The target was a putative esterase of the alpha/beta hydrolase fold family, from Alcanivoracaceae. Its site combined a hydrophobic patch, bordered by charged residues, with nearby loops.

Target sequence: MPARENAPFHGLLVPGLHGSDPDHWQQRWQSHLPWLHSLTLPDWQSTELAFWLDGLDLAANALSSPFVLIAHGFGCVAAAHWATTRPRRVAGLLLVAPALPETSPRRLPAPLTVPARLVASTSDPWMSLDEARRLARDWGCAFRNGGDLGHINSASGIGEWRQGFDDLRWLLSQRASRGTALTG

Starting minibinder, 63 residues: MKKLSDSEKLRRFYDFVSPFFDSLEAITYSQFSFFFSLLDDDVDEDDVADYFALFRAEVARRQ

A model of the two together, with the target as the first chain:
Amino acid sequence: MPARENAPFHGLLVPGLHGSDPDHWQQRWQSHLPWLHSLTLPDWQSTELAFWLDGLDLAANALSSPFVLIAHGFGCVAAAHWATTRPRRVAGLLLVAPALPETSPRRLPAPLTVPARLVASTSDPWMSLDEARRLARDWGCAFRNGGDLGHINSASGIGEWRQGFDDLRWLLSQRASRGTALTG
Amino acid sequence: MKKLSDSEKLRRFYDFVSPFFDSLEAITYSQFSFFFSLLDDDVDEDDVADYFALFRAEVARRQ
Repeated sequence: MPARENAPFHGLLVPGLHGSDPDHWQQRWQSHLPWLHSLTLPDWQSTELAFWLDGLDLAANALSSPFVLIAHGFGCVAAAHWATTRPRRVAGLLLVAPALPETSPRRLPAPLTVPARLVASTSDPWMSLDEARRLARDWGCAFRNGGDLGHINSASGIGEWRQGFDDLRWLLSQRASRGTALTG
Repeated sequence: MKKLSDSEKLRRFYDFVSPFFDSLEAITYSQFSFFFSLLDDDVDEDDVADYFALFRAEVARRQ
């Protein structure tokens, strides 16, 4: 059994295509917050949504609910779709620099019903700021302009991505407001 | 000109990290060092252990 984490909940990190390298903010956050767990996929290059949803199902079987999803790039598409049909499993979503390959479903079956924030970059080569703002509205997310951060990955030169911890704190305060605060 | 007192620095740290941890008593020195330094890039690295001791005392007082 893994060592007991100092948190009443779990977080699942959902990387984008090709996974997240050790310098990626997702991996750096995991090193300080052991209640963050990384999604494992046998193939990080697939854009087949069903493959990612199956991977999320397997990862979720190892986690007690509810937990937060913390996603990057194409992982945002997978996490958002997964959460639409499993609202009791998910306390909230942080969706960072979403990227929709041409074959990806652009619509969710329904807007998200749990707290969610979409963070975008003004210089993301995969999605313009205006497209990201529209996606956030359509998906039911709070929107934050993250500034000029490229694709918000290890190449962005942001290290731990300090401002992203503010997004994480926002997300966790929404979860406490909706679920944990009623029990505490 | 907002030089924070030791208490103000610890309150800022507490407010920042409290959503991340179920128990503030169980925050490790490594976690404290990381987040405290993240919030205060002027802090002398030699003093971080002293701040950790003050933090532990404050958490105990709040119990």

All structures and binding outcomes here were computed, not measured. Each mutant was compared with the template, the best design up to that point.

## Mutant 1: I27H/L39W

The binder's loop residue I27 grazed target N6, and L39 in helix 2 had no steady contact. Carrying I27H/L39W, the complex was predicted to be far less stable than the template's. No reliable pose emerged, and the sparse original contacts did not explain why.

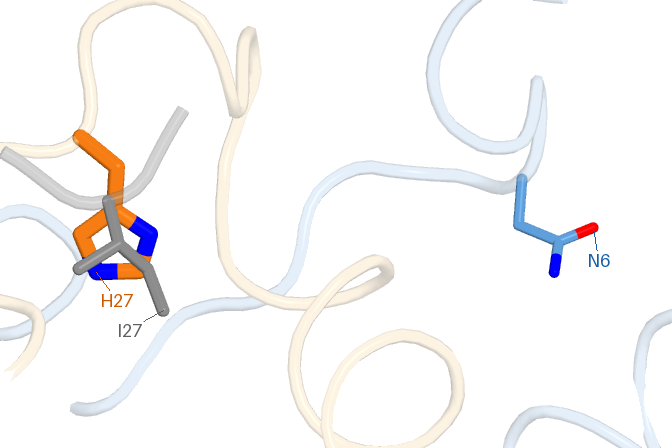
I27H beside target N6, with the old side chain gray, the new one orange and target residues blue. Only one of the repeated predictions is pictured each time, with dashes for its possible hydrogen bonds; the discussion ignores those that don't recur across predictions.

## Mutant 2: F16Y/F20L/F21W/L38I

Binder F16 (helix 1) lay on target F165 and R169, while F20 (helix 1) covered L33, W35, F165, L168, R169 and L172. Binder F21 (loop) touched target N6 and L33, and L38 (helix 2) met R162 and F165. With these replacements, predicted binding went down. Binder L20 packed only against target L168 and R169, Y16 lost F165, W21 lost N6, and I38 lacked the backbone hydrogen bond to R162. Poorer coverage of the hydrophobic patch probably contributed.

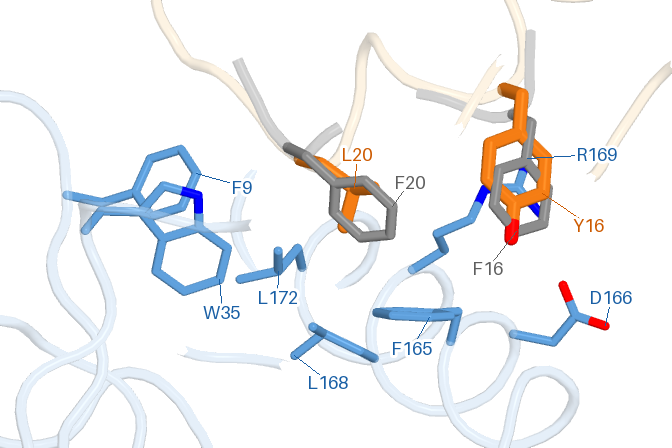
F20L and F16Y near target W35, F165, L168 and R169.

## Mutant 3: P19K/F21M/D22H/F34L

Binder P19 (helix 1) rested on target L172, F21 on N6 and L33, and F34 (helix 2) on H32, E160 and F165. The binder's loop residue D22 hydrogen-bonded to target N6. These replacements severely compromised predicted affinity. The binder could not be placed reliably, leaving the cause open.

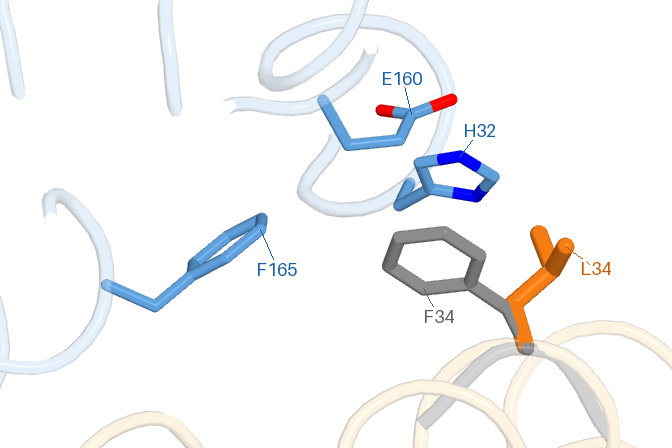
F34L overlaid on the template pose, near target H32, E160 and F165.

## Mutant 4: F16Q/F34N/F35S/L38W

All these binder positions touched target F165, and F35 (helix 2) also reached H32 and L33. Placed in the template, the replacements shifted predicted binding very unfavorably. No dependable pose remained, plausibly because polar side chains could not stand in for the rings around target F165.

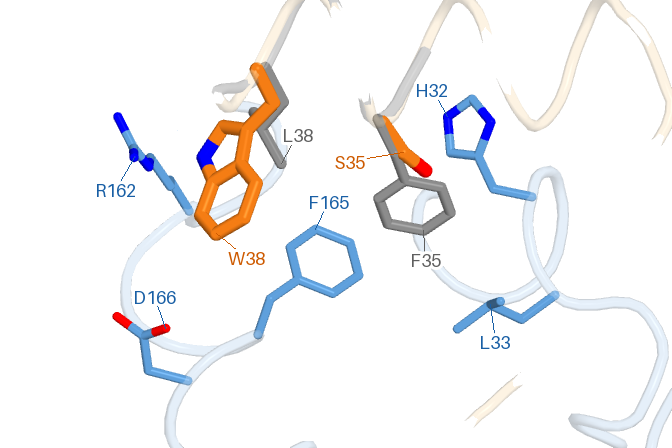
L38W and F35S overlaid on the template pose, near target L33, R162 and F165.

## Mutant 5: D6P/F16Y/I27V/F34V

Binder D6 (helix 1) had no steady contact, I27 brushed target N6, and F16 and F34 shared target F165. Carrying these replacements, the modelled complex appeared far less stable. Its pose was uncertain. Proline can disrupt a helix, but D6P was not tested alone.

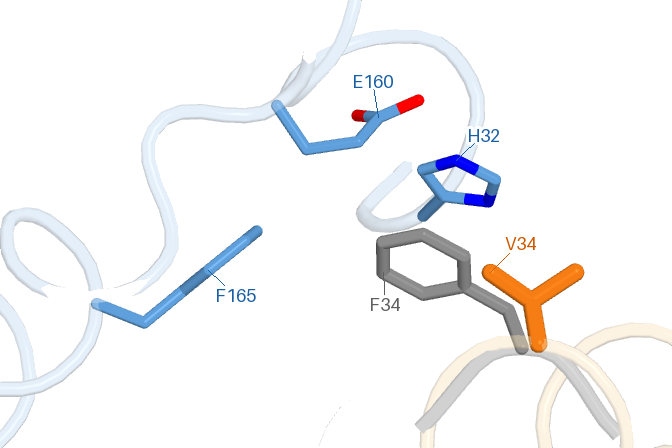
F34V overlaid on the template pose, near target H32, E160 and F165.

## Mutant 6: F20Q/F21L

Binder F20 spanned the hydrophobic patch, with F21 alongside on target N6 and L33. When F20Q/F21L was applied, predicted binding fell steeply. No clear binding mode survived. Glutamine was probably a poor match for the target's leucines and aromatic rings.

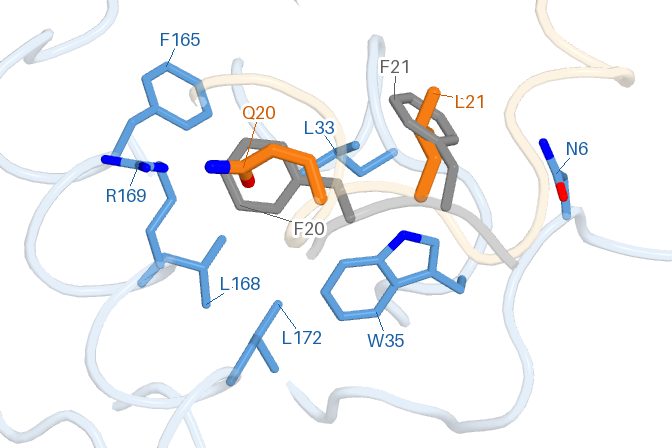
F20Q and F21L overlaid on the template pose, near target L33, W35 and F165.

## Mutant 7: F20Q/D22Y

Binder F20 filled the patch, while D22 bonded to target N6 and lay against A7 and P8. The pair badly compromised predicted affinity. Again the pose was unreliable, which cast suspicion on the recurring F20Q without isolating it.

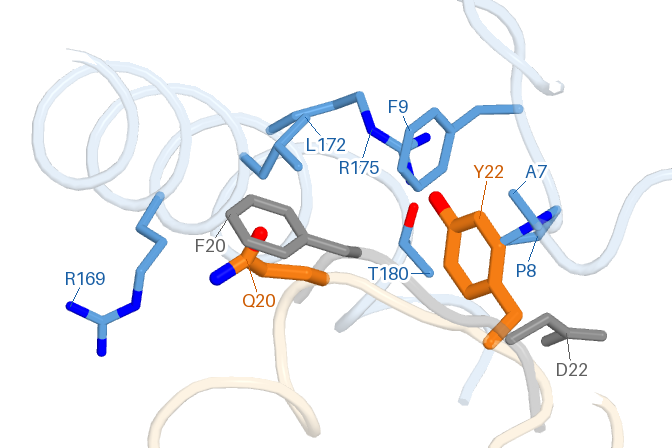
F20Q and D22Y overlaid on the template pose, near target A7, P8 and L172.

## Mutant 8: F16V/F35L

Binder F16 leaned on target F165 and R169, and F35 on H32, L33 and F165. F16V/F35L shifted predicted binding sharply downward, with no trustworthy pose. Both new side chains were hydrophobic but smaller, suggesting that size or ring shape mattered at one or both positions.

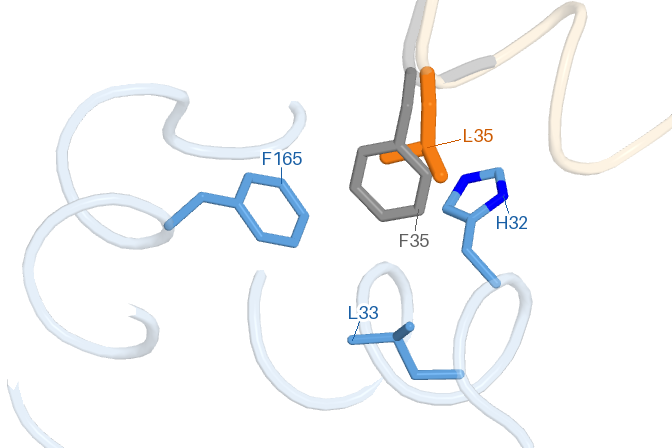
F35L overlaid on the template pose, near target H32, L33 and F165.

## Mutant 9: M1R/F34V

Binder M1, at the N-terminus, had no steady contact, while F34 touched target H32, E160 and F165. Carrying M1R/F34V, the complex was predicted to be more stable, and this became the template.

Binder R1 stayed off the interface. V34 kept target H32 and E160 but lost F165, and binder L38 gained E160, while some contacts with target W35 and N6 disappeared. Valine may have let helix 2 settle differently, though the contacts did not clearly explain the gain. Evidently F34V alone could not account for mutant 5.

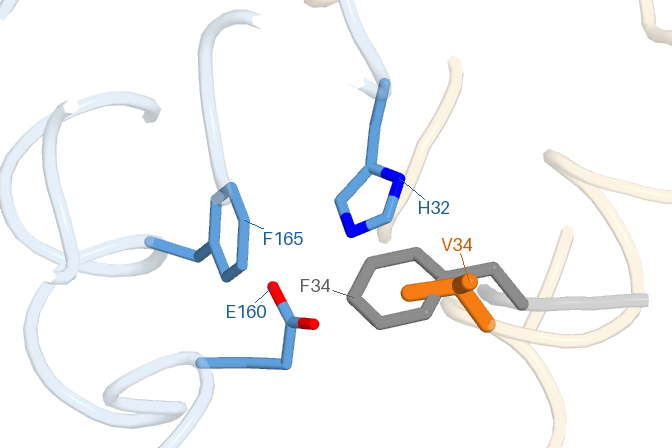
F34V near target H32, E160 and F165.

## Mutant 10: D15N/F20H

Binder D15 (helix 1) made a backbone hydrogen bond to target R169, and F20 still covered L33, F165, L168, R169 and L172. With D15N/F20H applied, predicted binding dropped heavily. No firm pose was found. Histidine retained a ring, but perhaps one too polar for this patch.

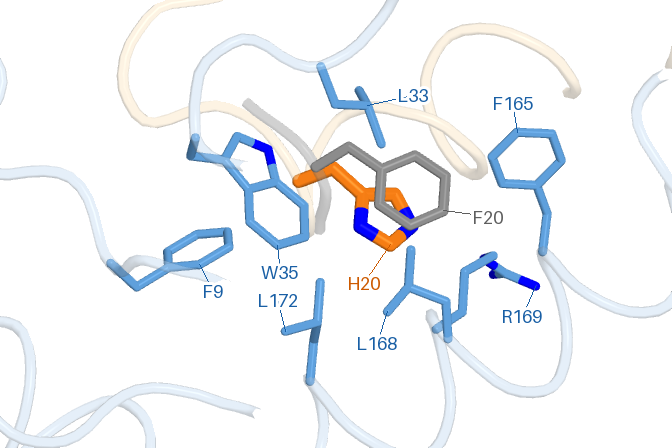
F20H overlaid on the template pose, near target L33, F165 and L168.

## Mutant 11: F20I/F21V/F35L/L39A

Binder F20, F21 and F35 converged on target L33, while L39 skimmed R162. These replacements greatly compromised predicted affinity. The pose became uncertain, possibly because the smaller aliphatic side chains left the patch underfilled.

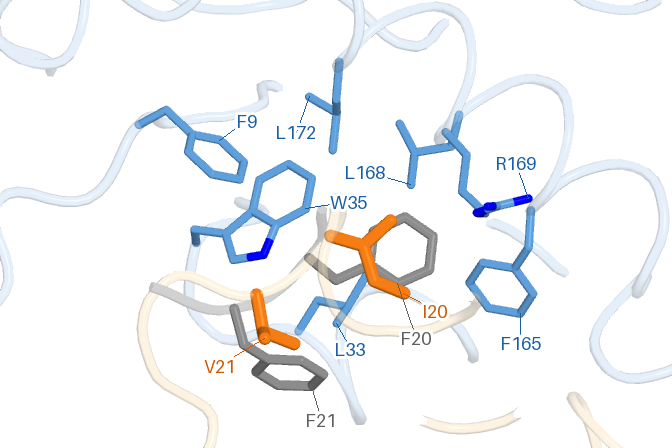
F20I and F21V overlaid on the template pose, near target L33, W35 and F165.

## Mutant 12: F16Y/L38Q

Binder F16 now touched target R162, F165 and R169, and L38 lay against E160, R162 and F165. Placed in the template, F16Y/L38Q shifted predicted binding far downward, without a credible pose. Glutamine may have been too polar to replace leucine against target F165.

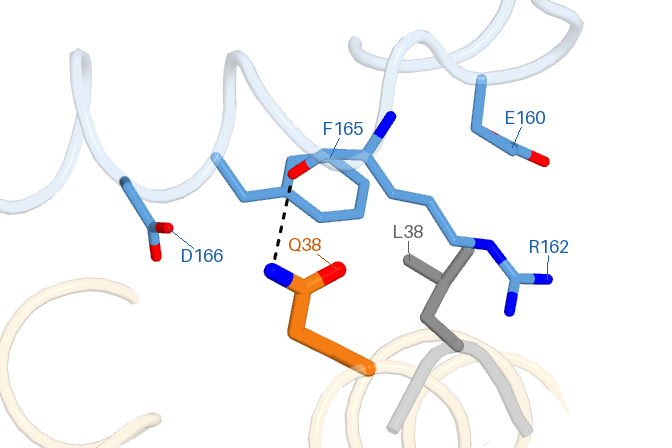
L38Q near target E160, R162, F165 and D166.

## Mutant 13: F16Y/F21Y/D22L/S23N

Binder F16 sat on target R162, F165 and R169. In the binder's loop, F21 touched target L33, D22 touched N6, and S23 had no steady partner. Carrying these replacements, the modelled complex appeared more stable, and it became the template.

Binder Y16 kept target F165 and R169 and added a hydrogen bond to D166. Y21 retained target L33 and bonded to the backbone of H32. L22 packed against target N6 and A7, and both L22 and N23 made backbone hydrogen bonds to N6. The tyrosines plausibly helped by adding hydroxyls without giving up ring packing, although no replacement was isolated. Context seemed to matter, since Y16 had not bonded to target D166 in mutant 2.

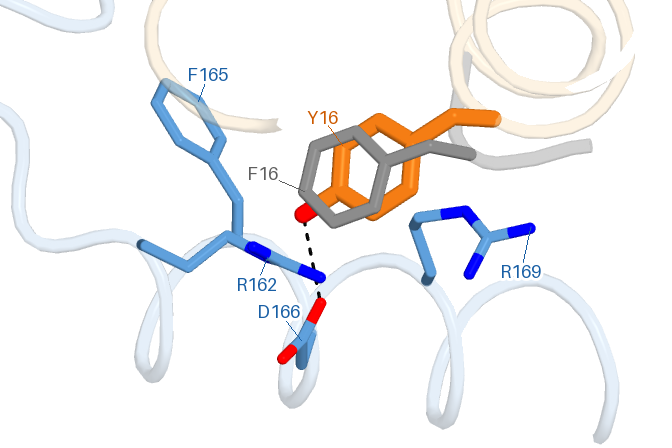
F16Y near target R162, F165, D166 and R169.

## Mutant 14: Y16F/F20L

Binder Y16 bonded to target D166, and F20 spread across the patch. When Y16F/F20L was applied, predicted binding went down steeply. The D166 bond vanished, and binder L20 lost target L33, F165 and L172, much as in mutant 2. Binder F35 traded target L33 for H32, and binder R12 came near the like-charged target R162. Leucine seemed too small to replace the ring.

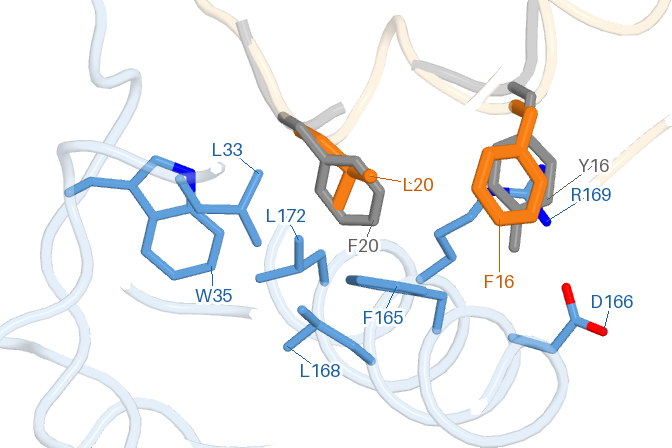
F20L and Y16F near target L33, F165, D166 and L172.

## Mutant 15: Y16F/A26Q

Binder Y16 packed on target F165 and R169 and bonded to D166, while loop residue A26 just reached N6. Y16F/A26Q compromised predicted affinity. Binder F16 kept the packing but lost the D166 bond, Q26 found no steady partner, and R12 again approached target R162. This suggested a useful hydroxyl at position 16, while the milder loss than in mutant 14 pointed to an extra cost from F20L.

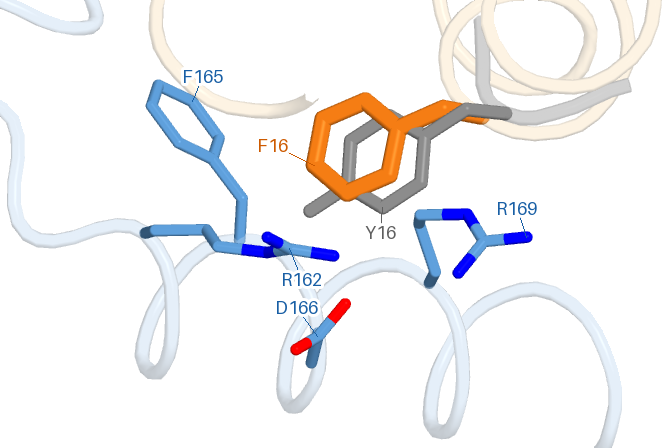
Y16F near target R162, F165, D166 and R169.

## Mutant 16: Y16D/Y21W/N23Q/L39V

Binder Y16 and Y21 bonded to target D166 and H32 respectively, N23 bonded to N6, and L39 grazed R162. Placed in the template, these replacements shifted predicted binding very unfavorably. No reliable pose emerged. Aspartate lacked the ring and may have repelled target D166, while tryptophan lacked the hydroxyl of binder Y21.

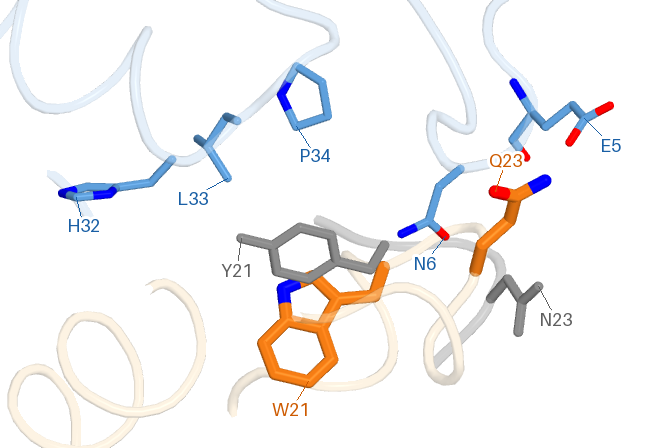
Y21W and N23Q overlaid on the template pose, near target N6, H32 and L33.

## What the target wanted

The best design was mutant 13, carrying M1R/F16Y/F21Y/D22L/S23N/F34V. It was predicted to bind far better than the starting design, with a confidently modelled interface.

Final sequence: RKKLSDSEKLRRFYDYVSPFYLNLEAITYSQFSVFFSLLDDDVDEDDVADYFALFRAEVARRQ

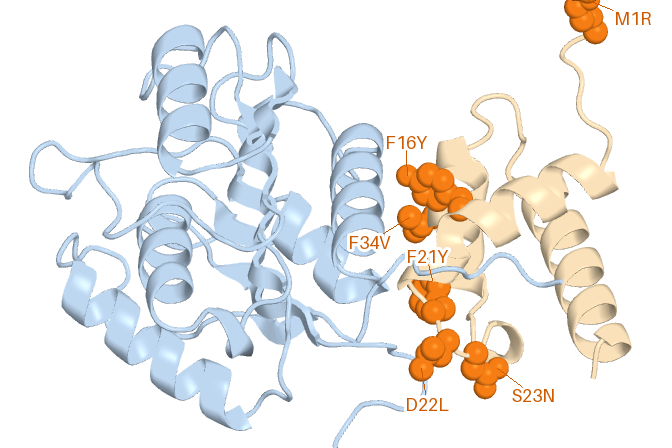
The final complex, with the target pale blue, the binder pale orange and side chains that differ from the start as orange spheres.

The predictions favored a hydrophobic core of binder F20, F35 and L38 around target F165, with F20 also reaching L33, L168, R169 and L172. At the rim they favored tyrosines at binder positions 16 and 21, whose rings packed on the target while their hydroxyls could reach D166 and the H32 backbone. Valine suited binder position 34, against target H32 and E160. Hydrogen bonds from binder L22 and N23 to target N6, D15 to R169, and Q31 to H32 completed the interface.

The predictions argued against smaller or polar side chains at binder positions 20 and 35, losing the ring at 16, and moving away from leucine at 38. Every mutant contained several replacements, so these preferences remained inferences, with the most repeated support for keeping F20.